# Side-chain substitutions in a minibinder against an Actinomycetes HEPN domain-containing protein

The binder covers a mostly helical surface on a HEPN domain-containing protein from Actinomycetes. This surface mixes hydrophobic, polar and charged side chains and adjoins the target's N-terminal loop.

Target sequence: MSEGRWPVGESELQNLIDEGELEEVEPSSEHAELLMRQAETHLASAPALLPADPPGAFAVLYDAARKSLGAVLAQQGLRATRRNGHRATQEAIEAQLGPNARTVVRPFRALRLRRHDAEYPALDTPEVTVEEAEEALDDARSIVEAMRKFLPNVGPWQG

Starting binder, 63 residues: MELKELKEMYSRFSGKFSRSERRDIKEMLDFIKKHPDSAQAAFSRIILEQAKAEEEAAEAAAQ

Backbone model:
């Protein structure tokens, strides 16, 4: 008996849909490619920002990583909503990739949590340093490249 | 790469991986064994092949 293309994660994704954090859309390789191209453009832009604007480079790199995950979701027929959408994106990928996702989810989670600090600066929150932005570049590049290679293997989430 | 080849790659480079990396790689190999035709297994193969390429590049640079 052959198993489905996605043997794990369906009930977790359904919960995110029921809670309004994720929504079903028509699967779209065109939309996935748009998001992936934007992610790759962000990666290409970030090194020029790094010396003068490490927090800005970090934000661009986070967006690159996030959009690459969104591309996978778009090809699956899914989209994160405005309700906790960044966390919902992470949770959807984690639910489906399970133990396989740790090499992507751990660095993405770290970027997402640090991005919140960079977006909402406070006097008691250290600014993103050059060293942090350089680490984010390595992490975002790894995530985006993995998602680009993964896309041809991605089909509808209930397939 | 077939599961056998991925296990051989892991054996060759295991000393280069941290403890947490070795745990993650073992879990990916187990998933490929259990669900070889799944999308998730294809993802795991991509990740393991990237790790192999990185270690081979590091070996070449060290010559």
């Amino acid at each position: 008996m052959s198993e489905g293309r996605w043997p794990v994660g369906e009930s977790e994704l359904q919960n995110l849909i029921d809670e309004g954090e994720l929504e079903e859309v028509e699967p779209s390789s065109e939309h996935a490619e748009l998001l992936m191209r934007q992610a790759e453009t962000h990666l290409a832009s970030a090194p020029a920002l790094l010396p003068a604007d490490p927090p800005g480079a970090f934000a661009v790199l986070y967006d690159a990583a996030r959009k690459s995950l969104g591309a996978v979701l778009a090809q699956q027929g899914l989209r994160a909503t405005r309700r906790n959408g960044h966390r919902a994106t992470q949770e959807a990928i984690e639910a489906q990739l399970g133990p396989n996702a740790r090499t992507v989810v751990r660095p993405f989670r770290a970027l997402r949590l640090r991005r919140h600090d960079a977006e909402y600066p406070a006097l008691d929150t250290p600014e993103v340093t050059v060293e942090e932005a350089e680490e984010a570049l390595d992490d975002a590049r790894s995530i985006v490249e993995a998602m680009r290679k993964f896309l041809p293997n991605v089909g509808p989430w209930q397939g | 790469m077939e599961l056998k080849e991925l296990k051989e790659m892991y054996s060759r480079f295991s000393g280069k991986f941290s403890r947490s990396e070795r745990r993650d790689i073992k879990e990916m190999l187990d998933f490929i064994k259990k669900h070889p035709d799944s999308a998730q297994a294809a993802f795991s193969r991509i990740i393991l092949e990237q790790a192999k390429a990185e270690e081979e590049a590091a070996e070449a640079a060290a010559q």

All structures and binding outcomes here are computational predictions, not assay measurements.

Binder helices 2 and 3 and their connecting loop face the target. The binder residues discussed lie between positions 20 and 54, and all other numbers refer to the target. Each round modifies, and is compared with, the template, meaning the best design so far.

## Round 1: S20E + K33E + S38T

Binder loop residue S38 rests on target P7, while S20 and K33 have no steady partner. The substitutions are predicted to destabilize the complex. E20 gains a salt bridge with R106, but T38 only grazes G4 and R5, and H35 also leaves P7. Poorer loop packing may outweigh the new charge pair.

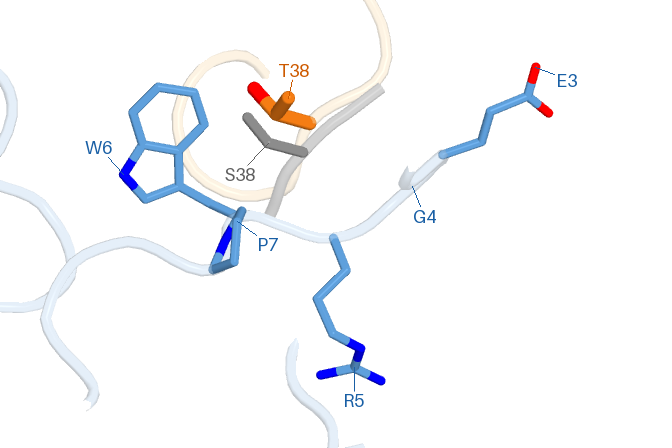
S38T near target E3 to P7, with the old side chain gray, the new one orange and target residues blue. Dashes in these pictures mark polar contacts in a single prediction; some don't hold up in repeat predictions, and the text doesn't count them.

## Round 2: E27D + A42S + S44V

Binder E27 touches target P99 and pairs with R102, A42 meets N153, and S44 hydrogen-bonds to N100. Destabilization is predicted. S42 and V44 stay against their partners, but D27 loses the salt bridge, probably because aspartate is one methylene shorter.

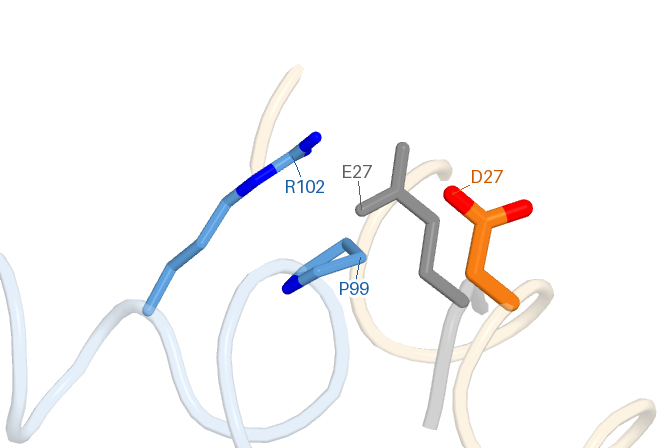
E27D beside target P99 and R102.

## Round 3: R23K + F31R + Q50F

Binder F31 lies against target V8 and N100, whereas R23 and Q50 make only glancing contacts. This set is predicted to destabilize the complex greatly. The binder docks differently, with K23 pairing with E91 and R31 with E135. Replacing an interface ring with a charge may disfavor the original placement.

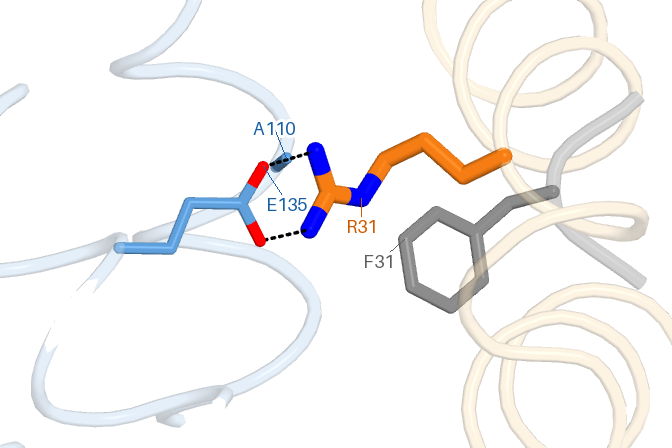
F31R near target A110 and E135, with the old binder laid onto the new pose.

## Round 4: H35E + S38D + A39Q

Binder H35 hydrogen-bonds to target E3 and, like S38, touches P7. A39 makes a backbone hydrogen bond with R5 and nestles against W6 and F150. Strong destabilization is predicted, and no reliable placement emerges. Glutamine may crowd its site, and the new acids may repel E3.

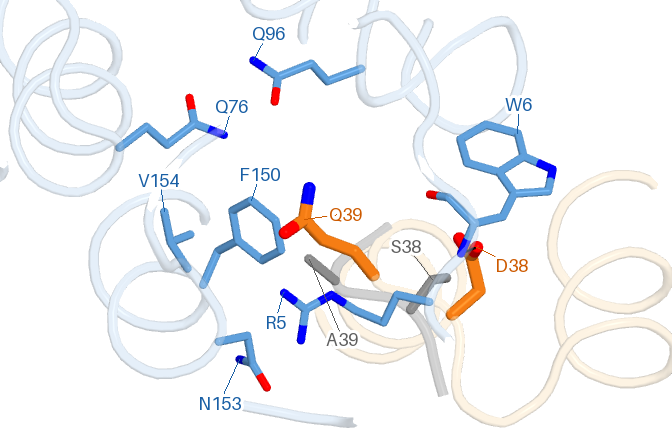
A39Q + S38D among target R5, W6, F150 and N153.

## Round 5: A39P + A42Q + I46A

Along binder helix 3, A39 touches target R5, W6 and F150, A42 meets N153, and I46 covers K149 and F150. The combination is predicted to destabilize the complex substantially. P39 contacts W6 and N153 without the R5 bond, and Q42 retains N153. A46 has no steady partner, so lost hydrophobic cover is a plausible cause.

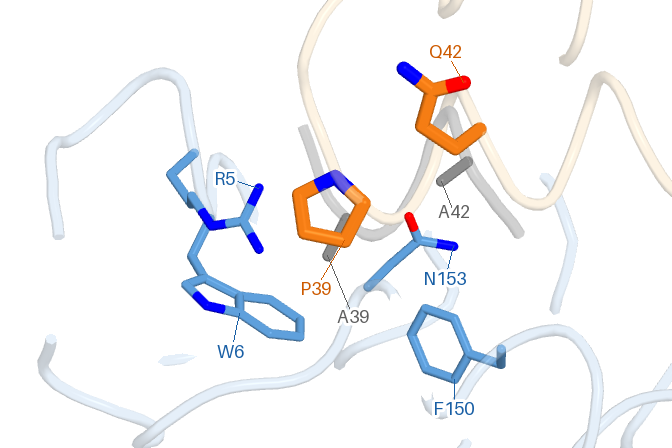
A39P + A42Q with target R5, W6, F150 and N153.

## Round 6: S38M + Q40F + S44T

Binder Q40 sits among target W6, P7 and L97 and hydrogen-bonds to the backbones of V8 and Q96. S38 touches P7, and S44 bonds to N100. The prediction is a large destabilization, with no dependable binding mode. Phenylalanine cannot make glutamine's side-chain hydrogen bonds, which may contribute.

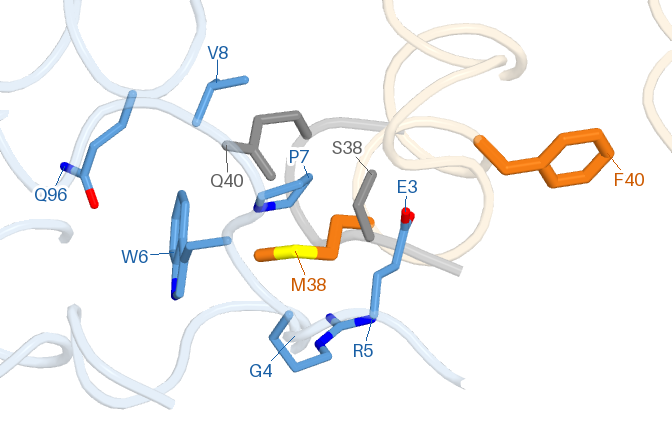
Q40F + S38M laid onto the template's pose, near target E3 to V8 and Q96.

## Round 7: Q40Y + A42I + F43Y

Binder F43 occupies a largely hydrophobic patch of target L97, N100, V104, M147 and F150, alongside Q40 on Q96 and A42 on N153. Enlarging all three is predicted to destabilize the complex severely. The binder's position becomes uncertain, so crowding and burial of a hydroxyl are only possible explanations.

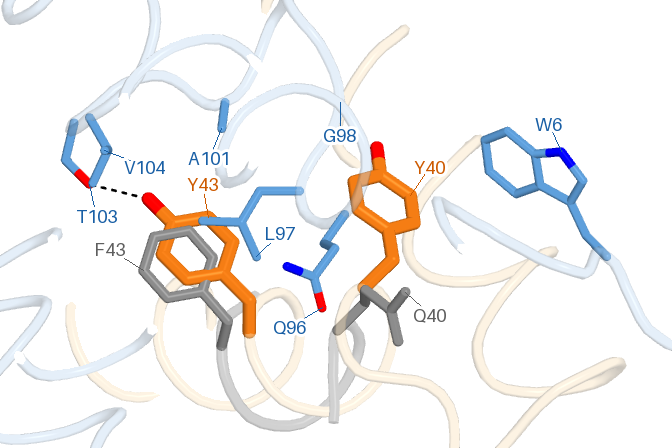
Q40Y + F43Y near target W6, Q96, L97 and V104.

## Round 8: Q40E + I46A + Q50K

Binder Q40 bonds to the target backbone, I46 covers K149 and F150, and Q50 skims E145, A146 and K149. The complex is predicted to be greatly destabilized, and the binder has no well-defined placement. A carboxylate cannot donate hydrogen bonds to backbone carbonyls, which may compound the loss of bulk at position 46.

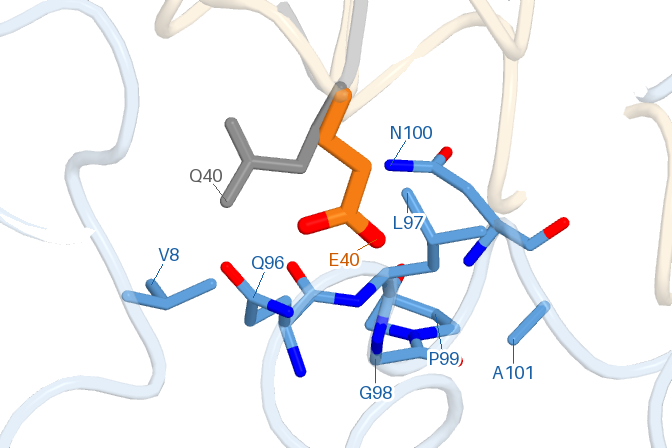
Q40E laid onto the template's pose, near target V8 and Q96 to A101.

## Round 9: D37T + A39M + F43W

Binder D37 and A39 both hydrogen-bond with target R5, and F43 fills the hydrophobic patch. These substitutions are predicted to destabilize the complex. Both R5 bonds disappear, and W43 keeps L97, N100 and F150 but misses V104 and M147. The larger side chains probably seat less well.

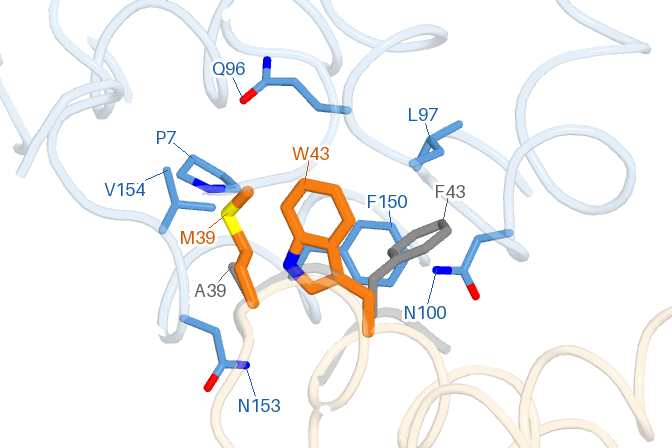
F43W + A39M with target Q96, L97, N100, F150 and N153.

## Round 10: A39E + A42R + A51I

Binder A39 contacts target R5, W6 and F150, A42 touches N153, and A51 has no steady partner. A large destabilization is predicted. R42 retains N153, while E39 keeps the R5 bond and W6 but leaves F150. A charge may be poorly suited to this aromatic corner.

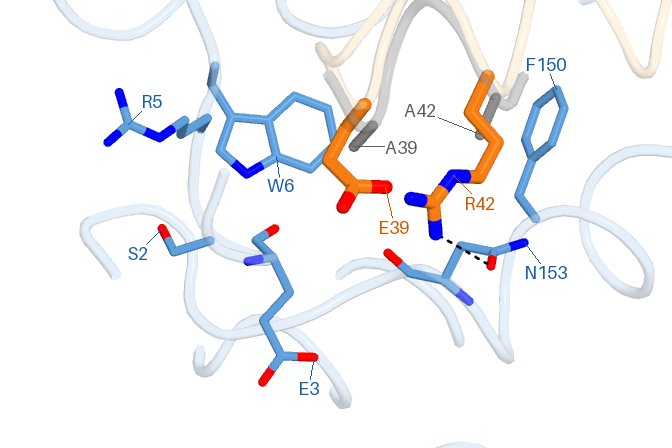
A39E + A42R near target R5, W6, F150 and N153.

## Round 11: F31Y + A39P + E54K

Binder F31 lies on target V8 and N100, A39 meets R5, W6 and F150, and E54 makes no lasting contact. Together, the substitutions are predicted to stabilize the complex, and all three enter the template.

Y31 touches N100, P39 rests on W6 and F150, and K54 remains free. The R5 hydrogen bonds are lost, but I46 gains A146 and Q50 bonds to the S142 backbone. Proline may stiffen the start of helix 3, although its effect is not isolated. Its presence here suggests that round 5 suffers mainly from A42Q or I46A.

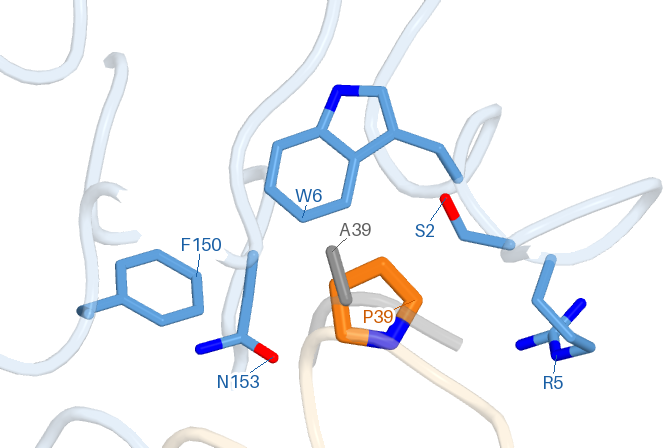
A39P beside target R5, W6, F150 and N153.

## Round 12: M28A + Q40D + I46A

In the new template, M28 brushes target N100 and T103, Q40 bonds to Q96 and touches L97, and I46 covers A146, K149 and F150. Shortening all three is predicted to destabilize the complex sharply. No credible docking remains, perhaps because a hydrogen-bond donor and hydrophobic cover again disappear together.

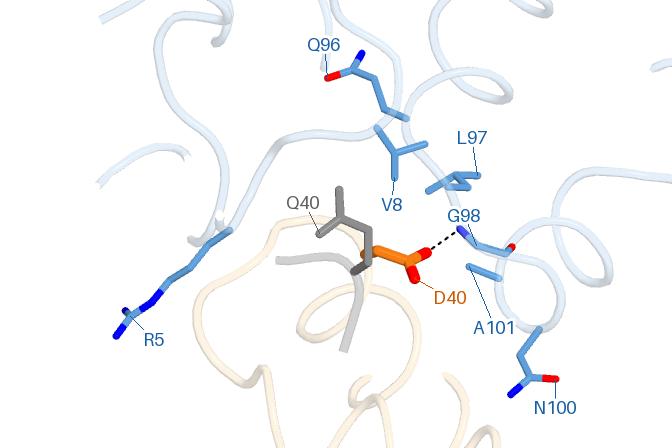
Q40D near target V8, Q96, L97 and N100.

## Round 13: S20E + S44A + A51M

Binder S44 hydrogen-bonds to target N100, while S20 and A51 lack steady partners. This set is predicted to stabilize the complex and is carried forward.

E20 forms a salt bridge with R106, A44 sits against N100, and M51 stays unengaged. D24 gains T103 while leaving R102, M28 settles on N100, and F43 reaches A146. The added charge pair and a snug alanine may both help, although the same salt bridge is not enough in round 1.

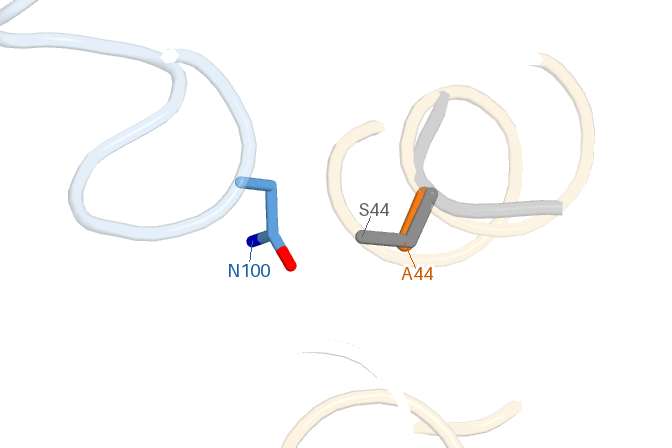
S44A beside target N100.

## Round 14: E20K + Q40H + I47V

Binder E20 pairs with target R106, Q40 bonds to Q96, and I47 touches T103. Marked destabilization of the complex is predicted. H40 keeps the Q96 bond and V47 keeps T103, but K20 puts a positive charge beside R106. Repulsion is the most evident explanation, though the other substitutions may add to it.

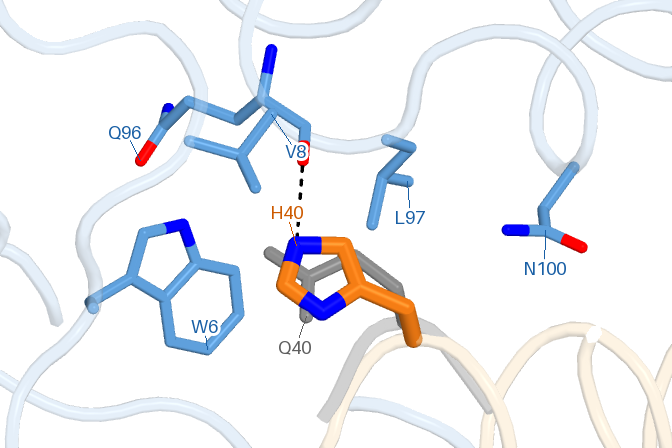
Q40H among target V8, Q96 and L97.

## Round 15: E27W + F43W + A44Y

Binder E27 pairs with target R102, F43 fills the hydrophobic patch, and A44 abuts N100. The three bulky replacements are predicted to destabilize the complex greatly. The binder shifts, W43 reaches W6, V72 and V154, and Y44 bonds to the L97 backbone. Positions 24 and 27 lose their salt bridges, probably because the added bulk displaces the helices.

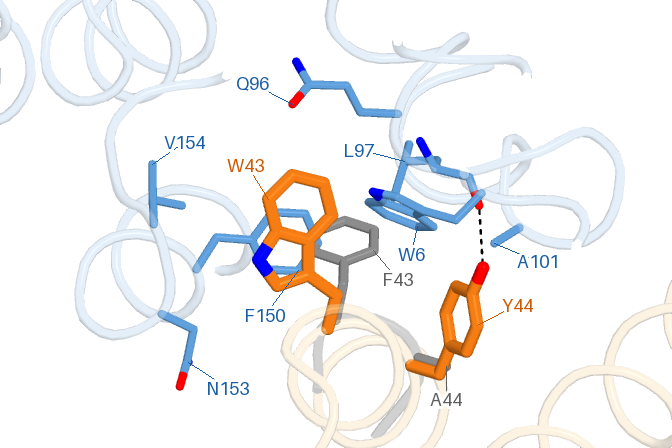
F43W + A44Y with target W6, L97, A101, F150 and V154.

## Round 16: E20L + Y31Q + Q50V

Binder E20 pairs with target R106, Y31 lies on N100, and Q50 hydrogen-bonds to E145 and the S142 backbone. The predicted result is strong destabilization. L20 disengages, while Q31 and V50 only graze N100 and S142, respectively. The lost polar links and ring packing may all contribute.

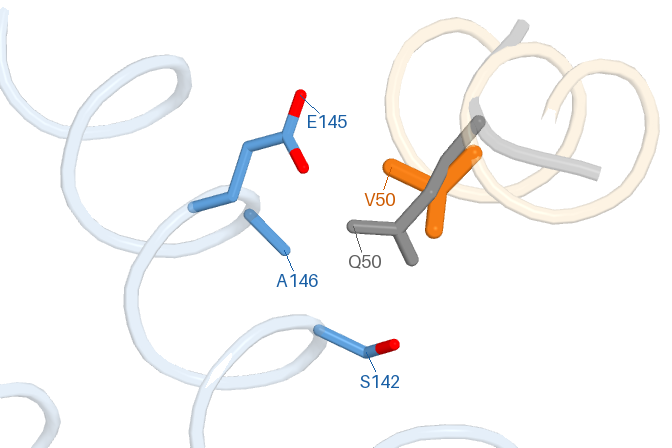
Q50V near target S142, E145 and A146.

## Round 17: Y31L + F43I + I47Q

Binder Y31 touches target N100, F43 spans the hydrophobic patch, and I47 rests on T103. The substitutions are predicted to destabilize the complex substantially. L31 adds W6 and Q47 hydrogen-bonds to T103, but I43 loses N100, V104 and A146. Isoleucine probably cannot cover the patch as the phenyl ring does.

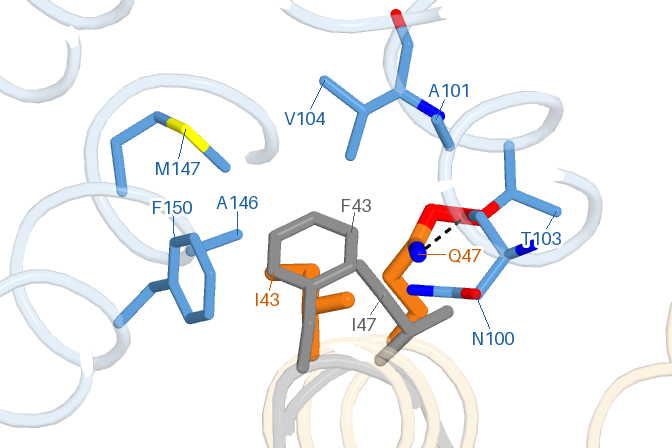
F43I + I47Q with target T103, V104, A146, M147 and F150.

## Round 18: M28F + A44G + I46Y

Binder M28 and A44 both contact target N100, and I46 covers A146, K149 and F150. This variant is predicted to destabilize the complex strongly. F28 retains N100, G44 scarcely reaches it, and Y46 keeps only K149. Tyrosine may fit poorly here, and glycine may also weaken helix 3.

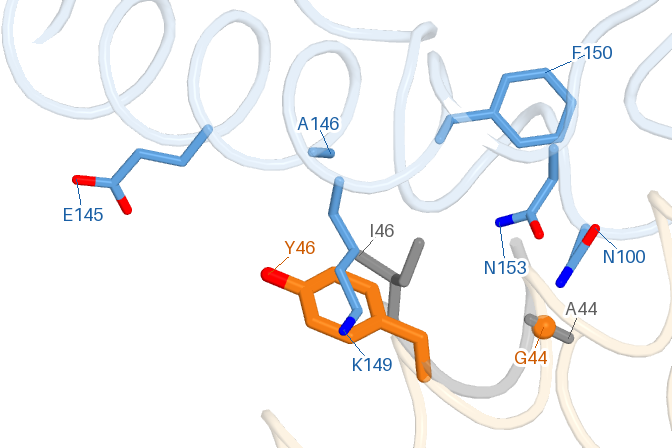
I46Y + A44G near target N100, A146, K149 and F150.

## S20E + F31Y + A39P + S44A + A51M + E54K

The best design combines the substitutions of rounds 11 and 13, which together are predicted to stabilize the complex greatly relative to the start.

Final binder: MELKELKEMYSRFSGKFSREERRDIKEMLDYIKKHPDSPQAAFARIILEQMKAKEEAAEAAAQ

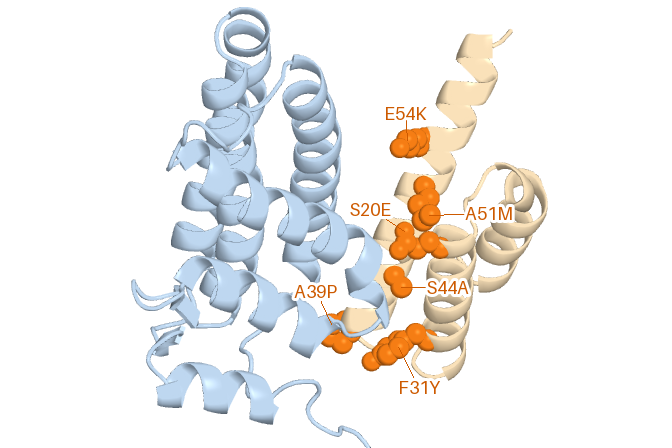
The whole final complex, with the target pale blue, the binder pale orange and side chains that differ from the start as orange spheres.

## What the predictions favor

Because substitutions always come in groups, preferences at single positions are inferences. The predictions favor a closely fitted hydrophobic center on binder helix 3. Phenylalanine at 43 spans target L97, V104, M147 and F150, isoleucine at 46 covers A146, K149 and F150, and isoleucine at 47 meets T103. Compact residues suit the neighboring sites: proline at 39 against F150, and alanine at 42 and 44 against N153 and N100.

Around this center, the predictions favor glutamine at 40 to bond with the Q96 backbone, and at 50 to bond with S142 and E145. Binder helix 2 supplies acids, with E20 and D24 facing target R106 and E27 facing R102, while M28 and Y31 lie against N100.

The disfavored designs carry aromatic or acidic residues at 40, long side chains at 39, bulk or glycine at 44, replacements for F43 or I46, or a positive charge beside target R106.